Scientist: How does a nanobody cover an exposed hydrophobic patch while satisfying the polar groups around it? That is the problem on this HypC/HybG/HupF family hydrogenase formation chaperone from Thermus.

The target is MCLAIPGRIVELLDENDHFAVVEVAGVRRKINVDLLKQEGVRPGDWVLIHVGFAMSKVSEEQAQAQLRLLAMLDEEAQAVEEVQGYRFD

The starting nanobody is DVQLVESGGGLVQPGGSLRLSCAASESISRDDSMAWYRQGPGEQRELVAVILGVDSRNYADSVKGRFTISRDNAKNMVYLLMSNLRPEDTAVYYCNRAKPGPWGQGTQVTVSS

The two are predicted to dock like this:
């Protein structure tokens, strides 16, 4: 997957501030937040996640737009694959 | 889980270079992020460099332009090439999969005249 996935920070893990608990599509994951250490993160912040790291903070509006884009691309990719499947079958 | 062993540290003069190595006990997925951290005396571990999967590298501002992270998945190795070393780079350096888990023993780098 090339696109970043939005998640909302639920909890900071206090011990060394390397990780936060982030909710992604209703599931909680521990995500490394070290790339955002200078900006800081707080519970309720939205972040874009790539390969286990939070890459940037985004607004809730931006997060929802990204989710819509991901859904559109997955739906479009599926449709293209089905059409191309006729030629291989 | 995967064990990671750091090596290649030592005593070096300011302006010198070192290459740190991180050997993994088993194959590391090329989709895993791999990172180097360091911890100076009395300080918390800080991120120094990371390879995010297969496609991007990020560096702490303090080392940008001087350090290079790389990986060789065929050999299960991650490297940190350090150039133009400064006394403030003195620390224990740790390799990690950027996931929660135990830290290795690290490798000491000391930059002193």

Colleague: Every verdict on binding here comes from evaluating predicted structures, so neither structures nor outcomes are measured. Numbering is sequential along each chain, not by an antibody scheme.

At the start, binder S33, V50, L52 and A98 surround target F53, and S33 hydrogen bonds to the backbone of target V51. In the binder's framework, Y37 hydrogen bonds to target N32 and D34, while L47 rests against target D34 and L35.

Scientist: The first step makes a replacement in each CDR: D31H, L52N and P100R. What happens?

Colleague: It ranks far worse than the start, with no reliable pose. Binder L52 originally covers target F53 and M55, and P100 meets target F19 and K30, while D31 only grazes the site. Asparagine may cover the patch poorly, and arginine may repel the lysine.

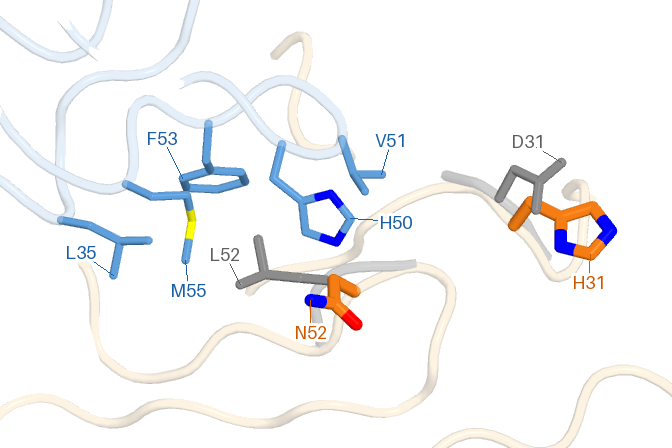
L52N and D31H are overlaid on the earlier pose near target V51, F53 and M55, with old side chains gray, new ones orange and target residues blue. In every panel, a dashed line is a polar contact in that particular model; some don't hold up in repeat predictions, and the text doesn't count them.

Scientist: What about D32R and S33D in CDR1?

Colleague: The pair is predicted to bind much more weakly. Its placement is uncertain, but aspartate at binder 33 would put a charge beside target F53, where shedding water is probably costly. Binder D32 has little contact to lose.

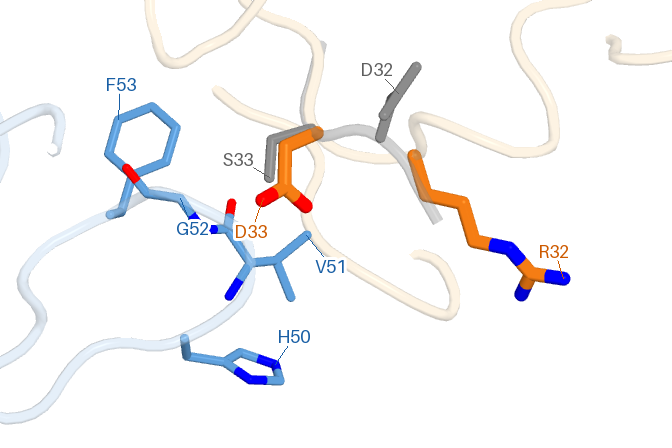
S33D and D32R are overlaid on the earlier pose near target V51, G52 and F53.

Scientist: And L52A with G53S in CDR2?

Colleague: That comes out far behind in the prediction, without a dependable pose. Alanine probably cannot match leucine's reach to target F53 and M55, while serine adds bulk where binder G53 skims target V51.

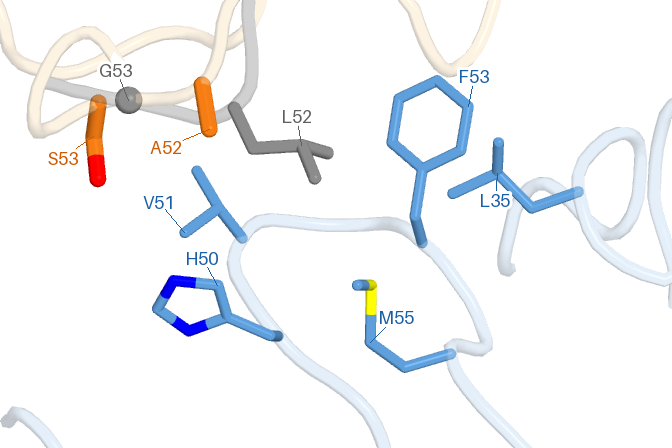
L52A and G53S are overlaid on the earlier pose near target V51, F53 and M55.

Scientist: How does L52F fare alongside A98D in CDR3?

Colleague: The modelled interaction gets much weaker. Both original residues touch target F53, and the new contacts cannot be trusted. Phenylalanine stays hydrophobic, so I suspect the charge beside the target's ring, though neither replacement is isolated.

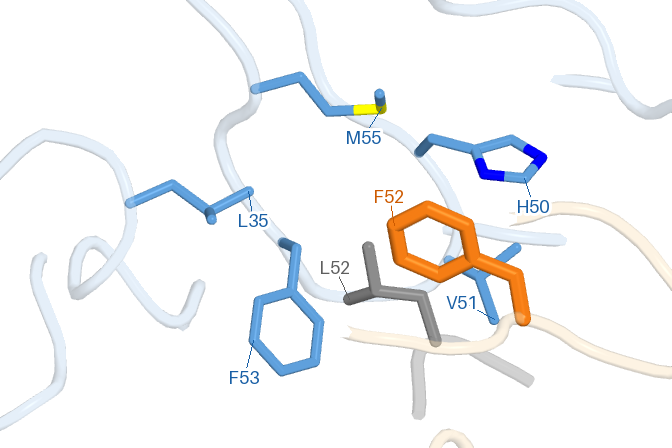
L52F is shown with target H50, F53 and M55.

Scientist: What follows from D31A, A98V and P100A?

Colleague: They rank worse, with no clear binding position. Branched valine may crowd the spot where binder A98 meets target F53, and alanine may lose proline's packing against target F19 and K30.

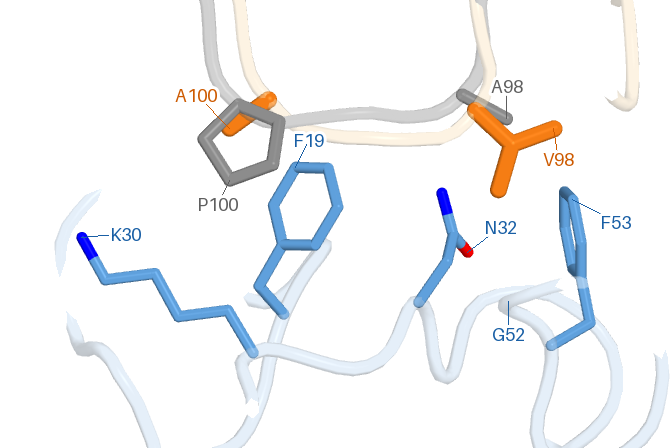
A98V and P100A are overlaid on the earlier pose near target F19, K30 and F53.

Scientist: Suppose the replacements are S33L and P100F?

Colleague: Together they are predicted to be very damaging. No firm pose emerges, but leucine cannot make serine's side-chain hydrogen bond to target V51, and phenylalanine may not fit proline's place against target F19.

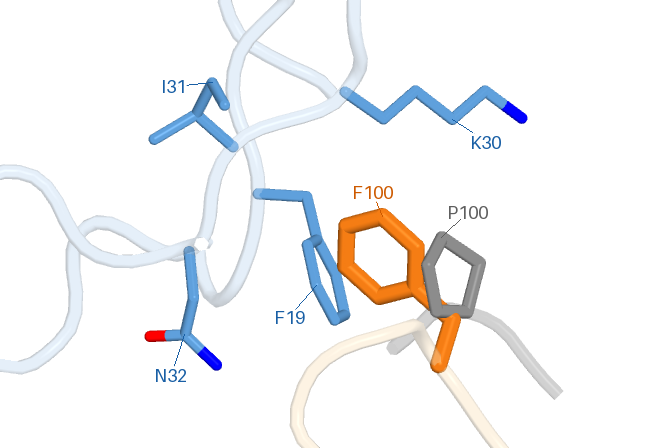
P100F is overlaid on the earlier pose near target F19, K30 and N32.

Scientist: What do S33Y, V50L and L52M do?

Colleague: The variant is predicted to bind more weakly. All three positions border target F53 in the starting design. Larger side chains at 33 and 50 might overfill that space, although there is no credible pose to confirm it.

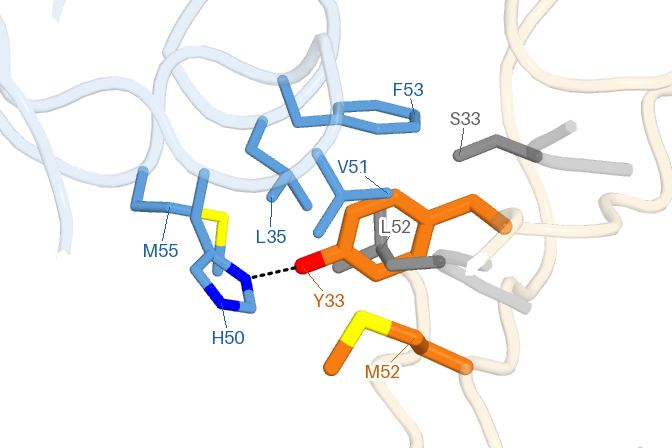
S33Y and L52M are shown with target V51, F53 and M55.

Scientist: And A98V with P100W, both in CDR3?

Colleague: They come out behind in the prediction. Compact residues against target F53 and F19 become bulkier, and the placement is unresolved. Extra hydrophobic surface alone seems insufficient here.

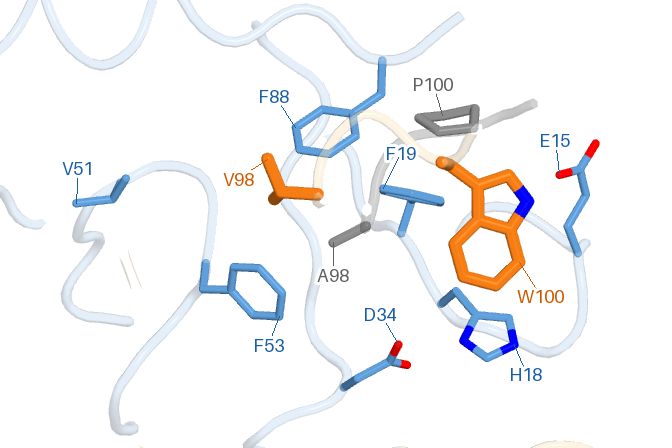
A98V and P100W are shown with target H18, F19 and F53.

Scientist: How about N58M in CDR2, with A98M and K99F?

Colleague: That ranks far worse. Originally binder N58 touches target L35, A98 touches target F53, and K99 brushes target F19. Crowding or lost polarity could matter, but without a reliable pose the cause stays open.

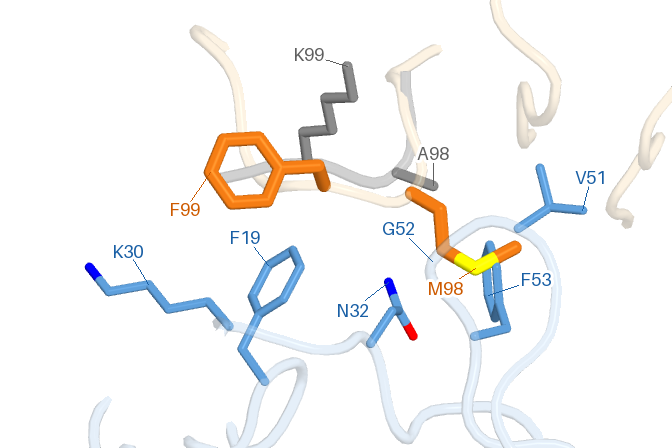
A98M and K99F are overlaid on the earlier pose near target F19, N32 and F53.

Scientist: What happens with A98N and K99R?

Colleague: This variant is predicted to bind more tightly and becomes the incumbent, the design that further replacements build on. Binder N98 keeps the contact with target F53, adds target F19, and hydrogen bonds to target N32 and the backbone of target G52. A small neutral amide seems to suit this polar rim: valine and methionine cannot offer the same bonds, and aspartate lacks a side-chain donor. Binder R99 only grazes target F19 and F88, so the contacts point to N98, though the two replacements are not separated.

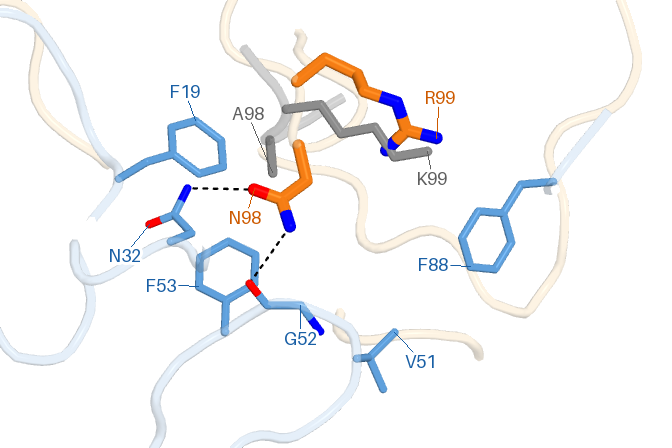
A98N and K99R are shown with target F19, N32, G52 and F53.

Scientist: From there, what about D32P, V50D and N98Q?

Colleague: The modelled interaction becomes far weaker, and the pose is uncertain. Glutamine's extra carbon could misalign the amide that bonds to target N32 and G52. Aspartate also puts a charge where binder V50 meets target F53, and proline may distort CDR1.

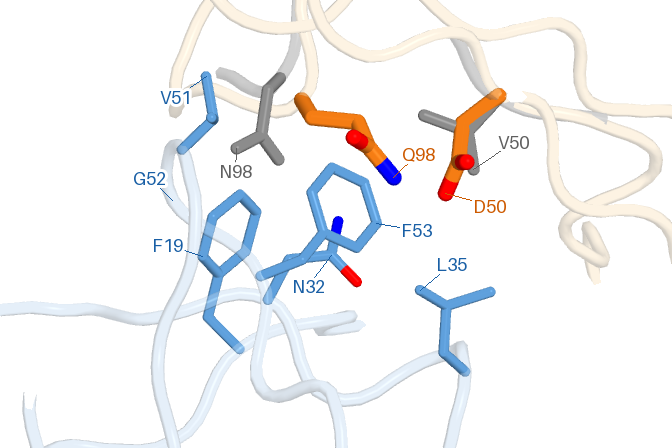
N98Q and V50D are overlaid on the earlier pose near target N32, G52 and F53.

Scientist: And S33A together with L52F?

Colleague: They rank worse than the incumbent. Binder A33 still touches target F53 but gives up the hydrogen bond to target V51. Binder F52 keeps leucine's partners and adds target V51. Meanwhile, binder N98 gains packing against target N32 but loses target F19 and its bond to target G52. The lost hydrogen bonds may outweigh the added packing.

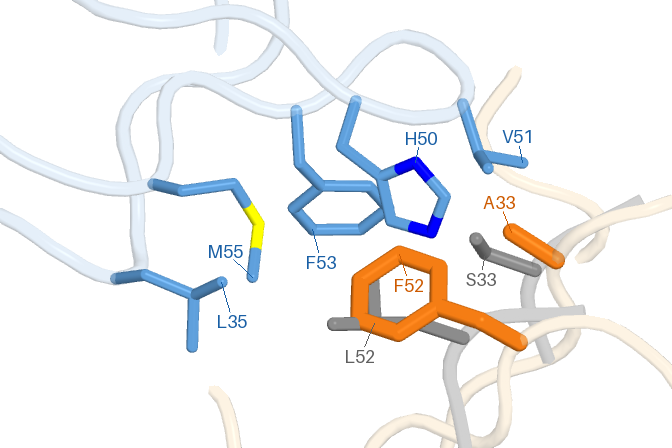
L52F and S33A are shown with target H50, V51, F53 and M55.

Scientist: What comes of M34L in CDR1 and P100D in CDR3?

Colleague: The pair is predicted to be advantageous and is carried forward. Neither new residue contacts the target steadily, and proline's contact with target F19 goes, but the pose shifts. The backbone of binder D31 now hydrogen bonds to target Q84, and binder R99 lies against target H18 and hydrogen bonds to it.

In exchange, binder S33 loses its bond to target V51, and binder Y37 loses its packing with target H18 and its bond to target N32. The benefit looks indirect, perhaps through altered loop shape, and cannot be assigned to either replacement.

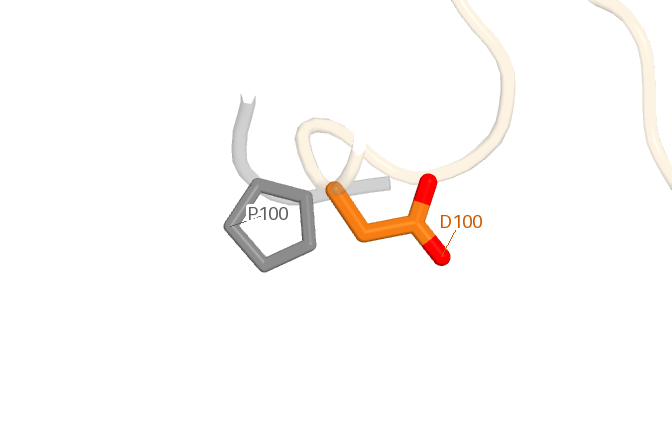
P100D is shown with the old binder overlaid on the new pose and no target residue near enough to draw.

Scientist: How do S56V, R97N and R99H fare?

Colleague: They fall far behind in the prediction, with no trustworthy pose. Binder S56 and R97 hardly reach the target, but the incumbent's R99 engages target H18 and F19 and forms a salt bridge with target D34. Histidine, shorter and mostly neutral, probably cannot do all that.

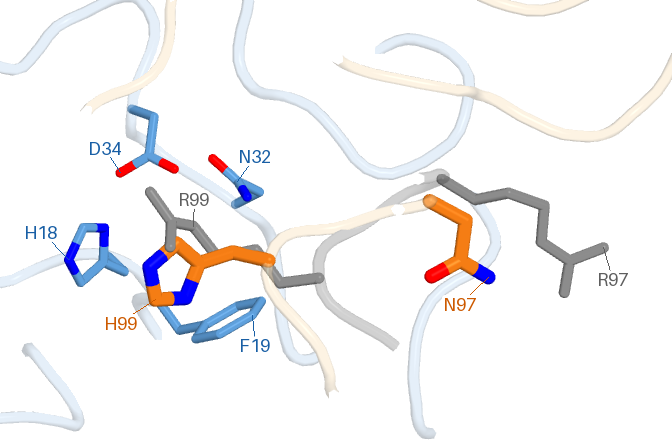
R99H and R97N are shown with target H18, F19 and D34.

Scientist: What about R30G, D32E and S33A, all in CDR1?

Colleague: The modelled interaction gets stronger, making this the incumbent. The contacts do not explain why: binder 30 still has no steady partner, 32 still grazes target V51 and Q84, and 33 still meets target F53. S33A may cost less than it did alongside L52F because serine's hydrogen bond is already gone.

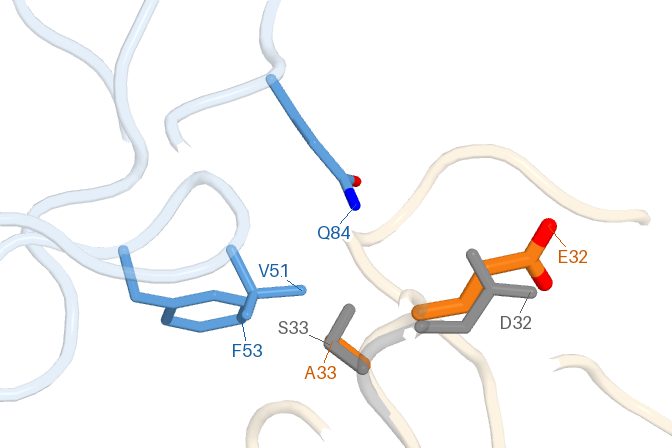
S33A and D32E are shown with target V51, F53 and Q84.

Scientist: And V54D with N58G in CDR2?

Colleague: That is predicted to bind more weakly, so the incumbent stays. Binder D54 gains a hydrogen bond to target H50, but glycine at 58 only skims target L35, where asparagine sits closely. Binder L52 also loses target F53, and binder E46 loses its salt bridge with target K37. The new bond apparently fails to offset those losses.

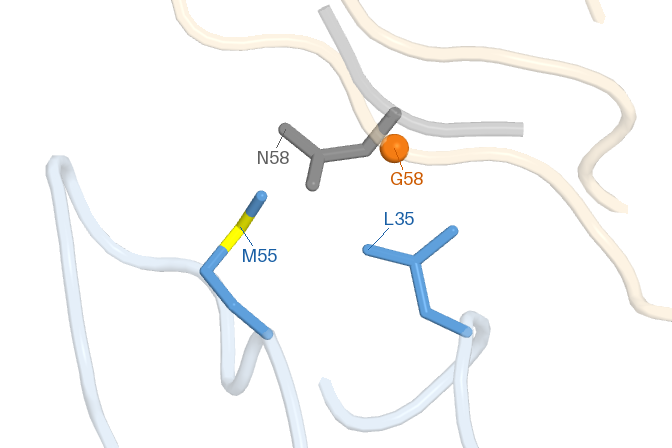
N58G is shown with target L35 and M55.

Scientist: Which design ranks best overall?

Colleague: The one carrying R30G, D32E, S33A, M34L, A98N, K99R and P100D. It ranks far better than the start, with moderate confidence in its predicted interface.

Its sequence is DVQLVESGGGLVQPGGSLRLSCAASESISGDEALAWYRQGPGEQRELVAVILGVDSRNYADSVKGRFTISRDNAKNMVYLLMSNLRPEDTAVYYCNRNRDGPWGQGTQVTVSS

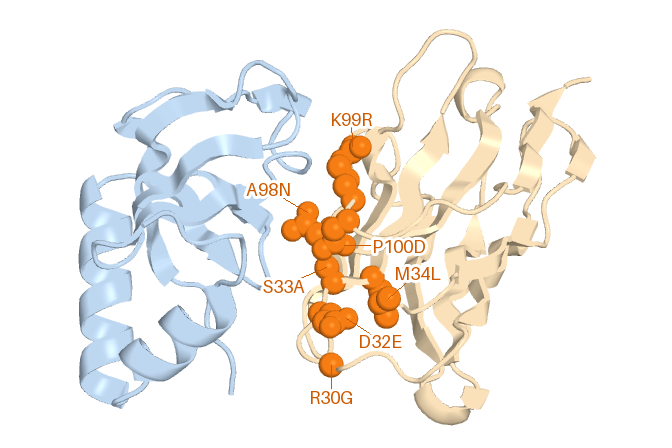
The whole final complex shows the target in pale blue, the binder in pale orange and side chains that differ from the start as orange spheres.

Scientist: So what does this target want from a binder?

Colleague: The predictions favor modestly sized hydrophobic residues around target F53: binder A33, V50 and L52, with the leucine also covering target V51 and M55. Binder L47, V50 and N58 extend that cover over target L35.

At the rim, they favor polar groups with suitable reach. Binder 98 suits a short amide that bonds to target N32 and G52, and 99 a long, positive side chain that engages target H18 and D34. Binder E46 pairs with target K37, and the backbone of binder D31 with target Q84.

Because the replacements come in groups, individual preferences remain inferences. Still, the predictions argue against aspartate beside target F53, bulky residues at binder 33 or 98, small or polar ones at 52, and giving up the side-chain contacts at 58 or 99.